The starting design is a 126-residue nanobody (VHH) modelled against ferrous iron transport protein A from a Chloroflexota bacterium. All structures and binding outcomes here are predictions, untested by experiment.

Target sequence: MVSLPPELAAKVEHAPNAPVDLIVRVKDDPSAHVHELESLGWIVRRTFSLTPSVAIKGPASASLALANKNWVLAIEEDKPVHTM

Starting design: QVQLVESGGGLVQAGGSLRLSCAASGNFGSRYSVGWYRQTPGSQRELVATIKLRGGNYAGNTNYVDSVKGRFTISGDNAKNTVYLQMSSLKPEDTAVYYCNLDDLDLPPGSDYDYWGQGTQVTVSS

Folding the sequences together gives this model.
Amino acid sequence: MVSLPPELAAKVEHAPNAPVDLIVRVKDDPSAHVHELESLGWIVRRTFSLTPSVAIKGPASASLALANKNWVLAIEEDKPVHTM
Amino acid sequence: QVQLVESGGGLVQAGGSLRLSCAASGNFGSRYSVGWYRQTPGSQRELVATIKLRGGNYAGNTNYVDSVKGRFTISGDNAKNTVYLQMSSLKPEDTAVYYCNLDDLDLPPGSDYDYWGQGTQVTVSS
């Protein structure tokens, strides 16, 4: 189980349907998790090989189930600039 | 560039139905999603439903937030380059301005395709 970044955790609590873009760092081949991520309600943007990770989009509340997956190492928001 | 025009909103009684349309025009990337969002004054814009498209084909995955599952259906018409949101069993809490947005999945989030028009108002009376 990984911790959600504080800003994301606040969205889960107060704005569960807010759209979020995330980078999920994974233990193994990120493409092996694409189907499962889609079944959890995420749109998979792309995968990254050098630091195994997946860029995804979905509602903030979907982060809770994701944080409990044993193949997830870290969750970060995928933002080129700060929100708000 | 890409232009999205929402239509189909209106006033409807609780339990009623509406179909929203998102007509797309312009030059698209090869992988994108179209999403329906809604917002009430003073609140953060929320996600409603998404559909993933490949090469202009609306045969991709659909997703819904829990509050609309079983009541709303997102779909596409490849011939018309249009995405629909069929809303059924409408509730007063569905009252909002509804927006569609196109996201090119090959670009970072918040790229040049982050278009938000004026939207279409849906009002559900009790």

Numbering is sequential along each chain, without an antibody scheme, and mutations always refer to the binder. CDR3 lies across target Ile43, Arg45, Asp21 and Asp78, with binder Asp103 salt-bridged to target Arg45 and Lys57. CDR1 reaches the backbone of target Arg45, while CDR2 meets target Ile43 and Glu38. The framework rests against the target around Asn17, Pro19 and Pro59.

## Variant 1

The mutations are p.Thr50Ser, p.Leu105Asn and p.Leu107Thr. Binder Thr50 and Leu105 lean on target Ile43; Leu105 also touches target Arg45, to which binder Leu107 makes a backbone hydrogen bond. Our calculations indicate that the set strongly disfavors complex formation. No reliable pose emerges, possibly because Ile43 loses nonpolar cover. The starting design remains the parent sequence.

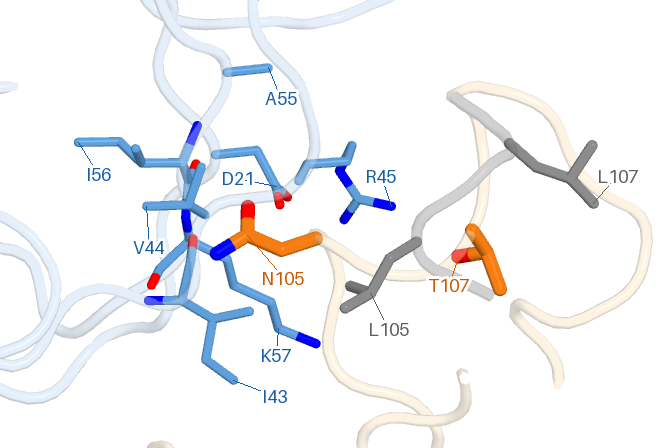
p.Leu105Asn and p.Leu107Thr are overlaid on the earlier pose near target Ile43 and Arg45, with old side chains gray, new ones orange and target residues blue. Dashes in these pictures mark polar contacts in a single prediction; the text follows the consensus of the predictions, so the two can differ.

## Variant 2

The binder is altered by p.Lys52Tyr, p.Leu105Ile and p.Pro109Ser. The old residues respectively meet target Glu38 (a salt bridge), Ile43 and Arg45, and Asp21, Arg45 and Asp78. The predicted grip is greatly loosened, so the parent sequence stays. The complex cannot be placed confidently, leaving the cause unresolved.

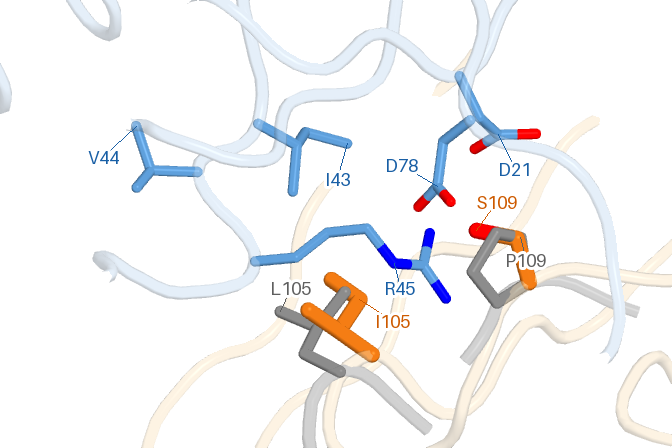
p.Pro109Ser and p.Leu105Ile appear with target Asp21, Ile43, Arg45 and Asp78.

## Variant 3

This variant combines p.Ser33Val and p.Asn57Ser. Binder Ser33 grazes target Ile43, and binder Asn57 has no lasting contact. The variant is predicted to gain affinity and becomes the parent sequence. The new valine sits against Ile43, while the serine makes no steady contact. A better hydrophobic match is the likely reason, although neither mutation is tested alone.

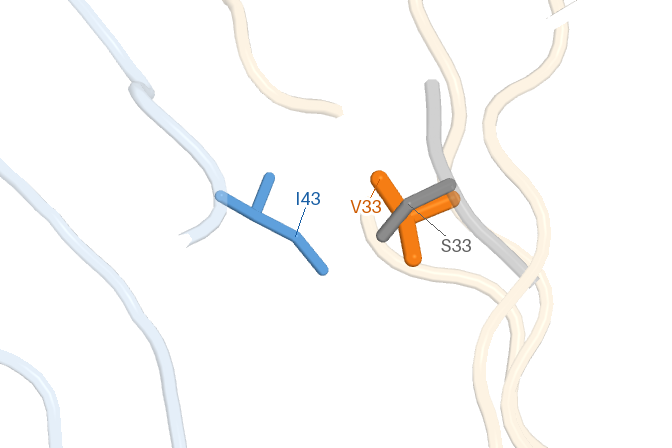
p.Ser33Val is shown beside target Ile43.

## Variant 4

Here p.Pro109Val replaces the proline lying against target Asp21, Arg45 and Asp78, and p.Gly110Arg replaces a glycine that brushes target Pro80. Computed annotation: affinity-reducing, so neither is kept. Valine retains the proline's partners, arginine meets Pro80 and hydrogen-bonds to the Asp78 backbone, and binder Leu107 gains a backbone bond to target Arg46. These added contacts do not explain the decline.

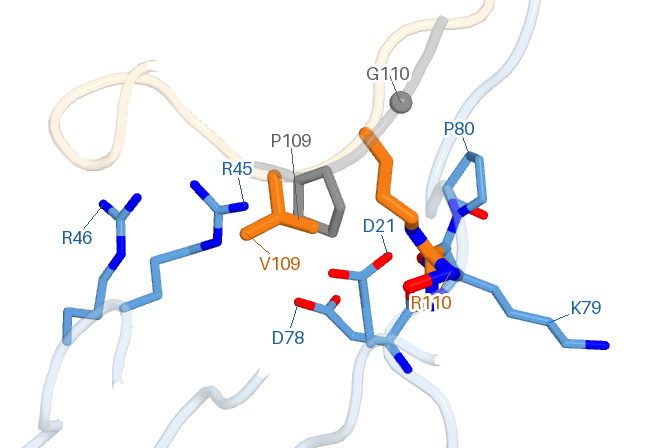
p.Pro109Val and p.Gly110Arg appear with target Asp21, Arg45, Asp78 and Pro80.

## Variant 5

The mutations p.Leu107Ile and p.Pro109Gly change the leucine that makes a backbone bond to target Arg45 and the same CDR3 proline. We'd expect binding to be much weaker than for the parent sequence, which is retained. Isoleucine disengages, glycine only skims target Arg46, and binder Arg31 and Tyr37 lose their hydrogen bonds to the target. A flexible glycine and a β-branched isoleucine may together reshape the loop.

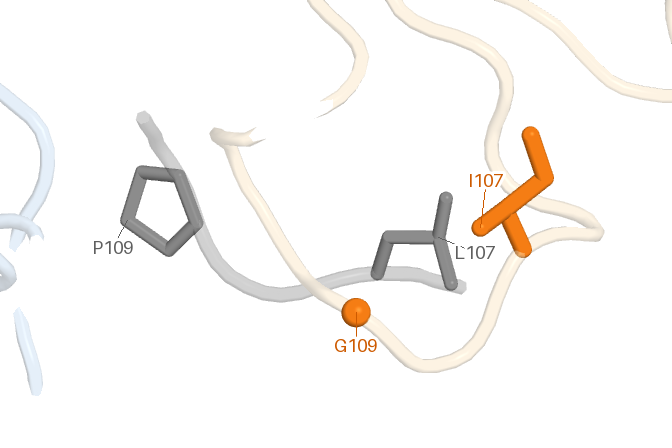
p.Pro109Gly and p.Leu107Ile are shown with the old binder overlaid on the new pose.

## Variant 6

This variant carries p.Phe28Ile, p.Lys52Ser and p.Leu107His. On the binder, Phe28 has no stable contact, Lys52 pairs with target Glu38, and Leu107 makes its backbone bond to target Arg45. Predicted binding is up, making this the parent sequence. Histidine keeps the bond, isoleucine stays out of contact, and serine trades the salt bridge for a faint touch on target Ile43. Binder Val65 also leaves target Pro59. The contacts do not account for the gain, but the salt bridge appears dispensable.

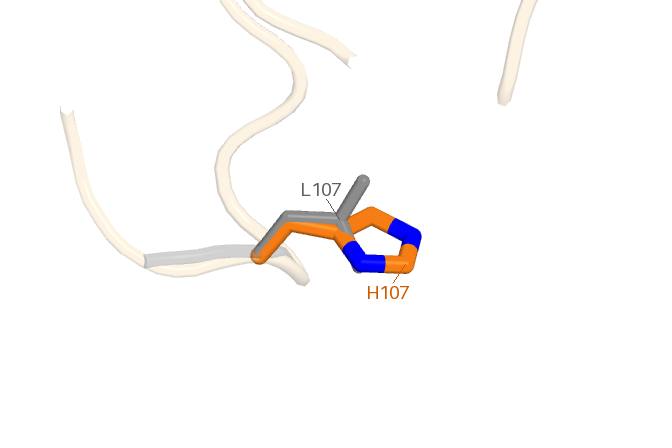
p.Leu107His is shown in close-up.

## Variant 7

With p.Arg31Pro and p.Pro109Leu, the binder exchanges an arginine bonded to the backbone of target Arg45 and the proline beside target Asp21, Arg45 and Asp78. Calculations indicate that the pair heavily disfavors complex formation, and it is dropped. Binder Pro31 holds no contact, and Leu109 lies instead on target Arg46 and Phe48. Binder Leu105 leaves target Ile43, and binder His107 loses its backbone bond. Proline cannot donate arginine's hydrogen bond, which may contribute, as may a displaced CDR3.

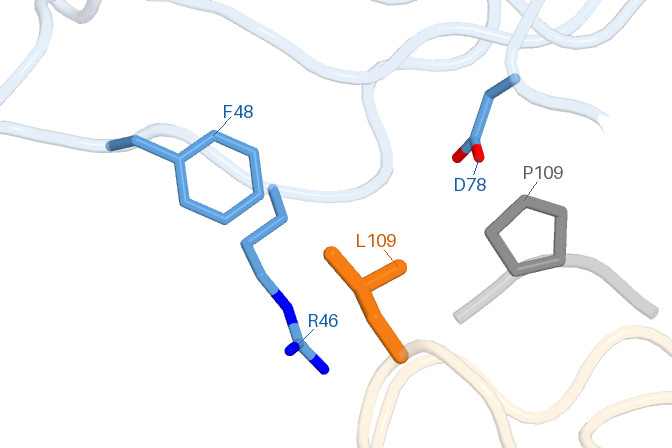
p.Pro109Leu appears near target Arg46, Phe48 and Asp78, with the old binder overlaid on the new pose.

## Variant 8

The binder is altered by p.Thr50Leu, at a contact with target Ile43, and p.Asp103Phe, at the salt bridges to target Arg45 and Lys57. Its modelled grip is much looser, and the parent sequence stands. No dependable pose is found. Losing the charge pairing and crowding the interface are both plausible causes.

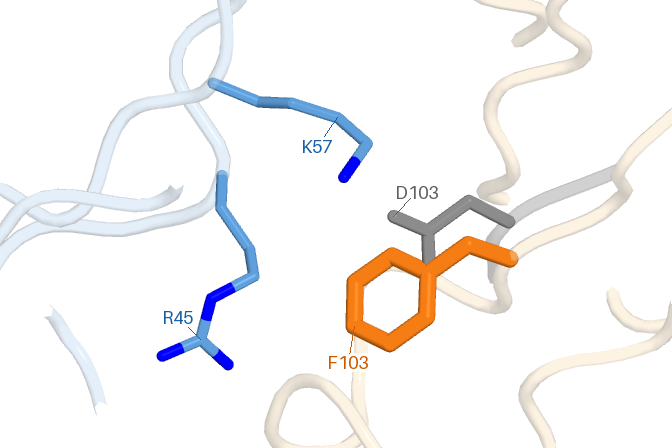
p.Asp103Phe is shown with target Arg45 and Lys57.

## Variant 9

The mutations are p.Tyr32Ala and p.Pro109His. The tyrosine has no steady partner, while the proline touches target Asp21, Arg45 and Asp78. The variant is expected to gain affinity and becomes the parent sequence. Histidine hydrogen-bonds to Asp21, rests against target Asp78 and Pro80, and pairs backbone to backbone with target Val81, which binder Pro108 now touches too. Giving the acidic Asp21 a hydrogen-bond donor probably helps, though the alanine may contribute.

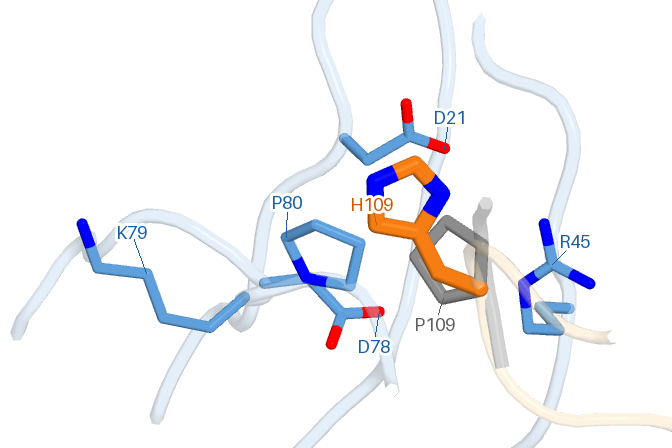
p.Pro109His appears with target Asp21, Arg45, Asp78 and Pro80.

## Variant 10

Here p.Pro108Gln and p.His109Ala replace the proline on target Val81 and the histidine bonded to target Asp21 and Val81. Computed annotation: strongly affinity-reducing, so both are discarded. The pose is uncertain. Alanine cannot supply the side-chain hydrogen bond, and removing proline may slacken the loop.

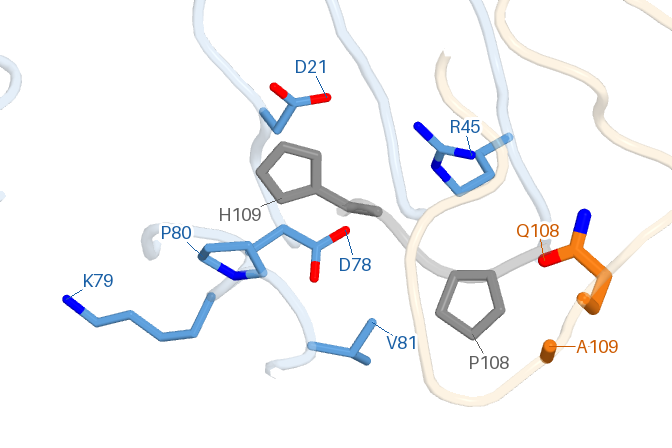
p.His109Ala and p.Pro108Gln are overlaid on the earlier pose near target Asp21, Pro80 and Val81.

## Variant 11

This variant combines p.Arg31Trp, p.Thr50Met and p.Leu105Glu. The arginine bonds to the backbones of target Val44 and Arg45, the threonine touches target Ile43, and the leucine spans Ile43 and Arg45. We'd expect far weaker binding, and the parent sequence is unchanged. In a shifted pose, tryptophan hardly reaches Arg45, methionine contacts target Ile43, Lys57 and Gly58, and glutamate salt-bridges to Arg45. That bridge apparently cannot offset lost hydrogen bonds from binder positions 31 and 107 and lost Ile43 packing from 33 and 105.

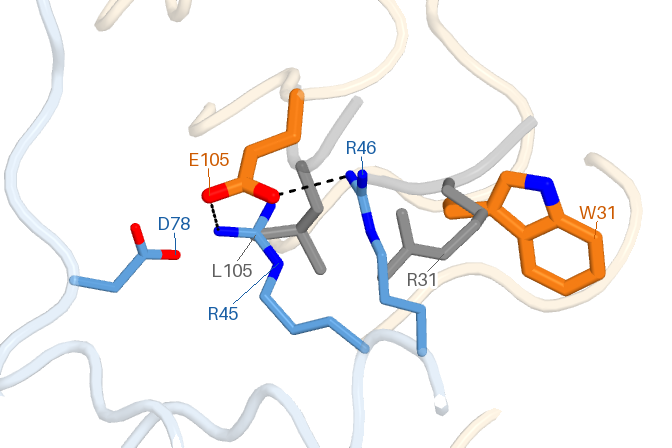
p.Leu105Glu and p.Arg31Trp appear near target Arg45, Arg46 and Asp78, with the old binder overlaid on the new pose.

## Variant 12

The mutations p.Thr50Ser and p.Asp103Glu alter the contact with target Ile43 and the bridges to target Arg45 and Lys57. Predicted binding is sharply down against the parent sequence, which stays. There is no trustworthy pose. Since the charge is conserved, the acid's extra length or threonine's missing methyl group may be responsible.

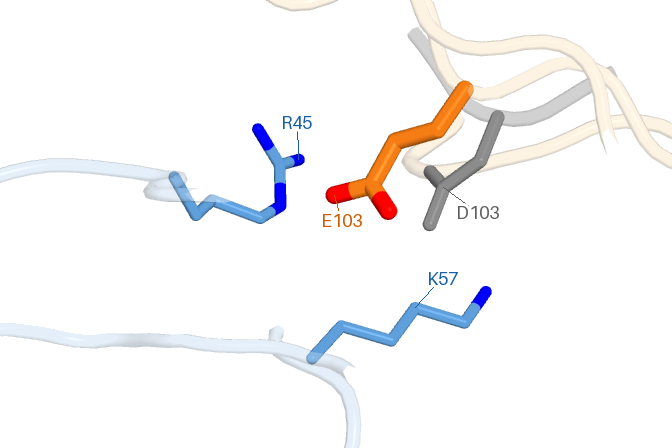
p.Asp103Glu is shown with target Arg45 and Lys57.

## Variant 13

The mutations are p.Arg31Gly, p.Val33Ala and p.Asp104Glu. The old residues respectively bond to the target backbone at Val44 and Arg45, press on target Ile43, and graze Arg45. Our calculations indicate that the set strongly disfavors complex formation, so it is not kept. Glycine loses contact, alanine still meets Ile43, and glutamate makes a backbone bond to Arg45. Despite gains including a salt bridge from binder Asp114 to target Lys57, binder Leu105, His107 and Pro108 each lose a contact. Weaker CDR1 anchoring may unsettle CDR3.

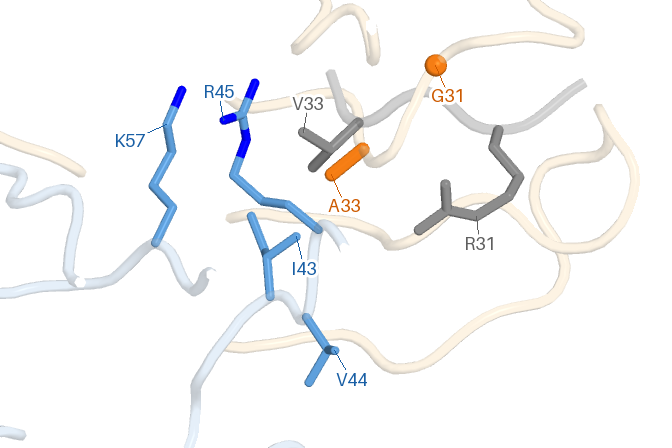
p.Val33Ala and p.Arg31Gly appear with target Ile43, Val44, Arg45 and Lys57.

## Variant 14

The binder is altered by p.Asp103Ala and p.Gly110Phe. The aspartate bridges target Arg45 and Lys57 close to target Asp21, and the glycine skims target Pro80 and Val81. The predicted grip is greatly loosened, and the parent sequence remains. No pose is well supported, but the lost bridges may outweigh any relief of repulsion from Asp21, and phenylalanine may fit poorly.

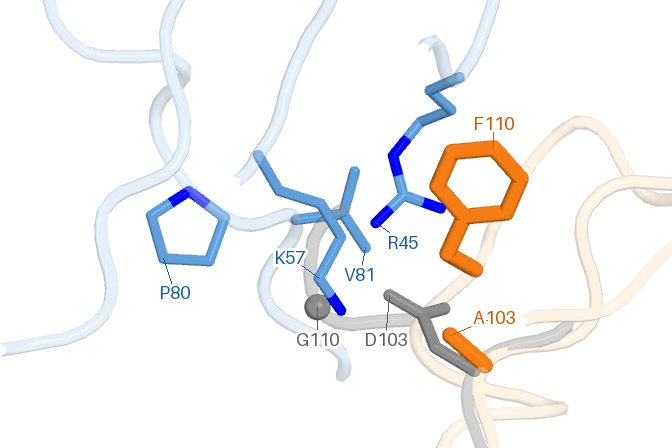
p.Gly110Phe and p.Asp103Ala are overlaid on the earlier pose near target Arg45, Lys57, Pro80 and Val81.

## Variant 15

This variant carries p.Leu105Arg, p.Pro108Met and p.Gly110Asp. The leucine covers target Ile43 and Arg45, the proline touches target Val81, and the glycine brushes target Pro80 and Val81. It is predicted to lose much affinity and is set aside. Its placement is unresolved, though an arginine beside target Arg45 could be repelled.

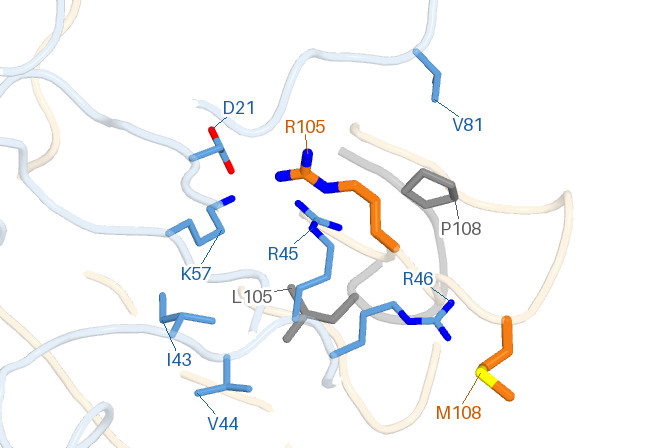
p.Leu105Arg and p.Pro108Met are overlaid on the earlier pose near target Ile43, Arg45 and Val81.

## Variant 16

Here p.Asp103Leu replaces the partner of target Arg45 and Lys57, and p.Leu105Ile replaces the leucine over target Ile43 and Arg45. Computed annotation: strongly affinity-reducing, so the parent sequence is kept. No credible pose results. The missing carboxylate is a likely cause, but altered branching at binder position 105 may also matter.

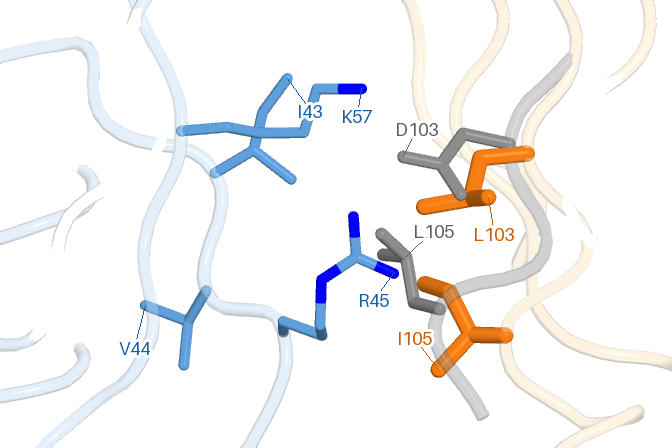
p.Leu105Ile and p.Asp103Leu appear with target Ile43, Val44, Arg45 and Lys57.

## The resulting design

Variant 9 is the best design overall, with a confidently modelled interface and far better predicted binding than the start. It carries p.Phe28Ile, p.Tyr32Ala, p.Ser33Val, p.Lys52Ser, p.Asn57Ser, p.Leu107His and p.Pro109His.

Final sequence: QVQLVESGGGLVQAGGSLRLSCAASGNIGSRAVVGWYRQTPGSQRELVATISLRGGSYAGNTNYVDSVKGRFTISGDNAKNTVYLQMSSLKPEDTAVYYCNLDDLDHPHGSDYDYWGQGTQVTVSS

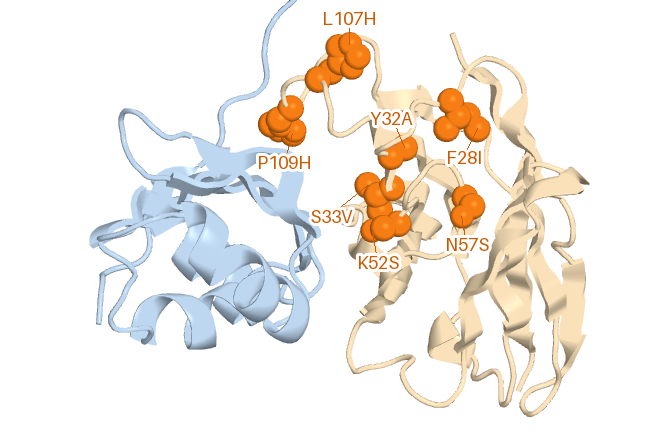
The final complex shows the target in pale blue and the binder in pale orange, with side chains that differ from the start as orange spheres.

## What the target wants

Every variant changes several residues, so preferences at single positions are inferences. Around target Ile43, the predictions favor modestly sized nonpolar surfaces from binder Val33, Thr50 and Leu105. Beside target Arg45 and Lys57, they favor the short acid Asp103 on the binder. They also favor hydrogen-bond donors: binder Arg31 for the target backbone at Val44 and Arg45, and binder His109 for target Asp21. Binder His107 keeps a backbone bond to target Arg45, binder Pro108 and His109 engage target Val81, and framework Leu47 pairs with the backbone of target Asn17.

Binder positions 28, 32, 52 and 57 tolerate the changes tried. The predictions disfavor combinations that replace binder Arg31, Thr50, Asp103 or Leu105, even with similar residues at the last three, or that remove Pro108 or add a side chain at Gly110.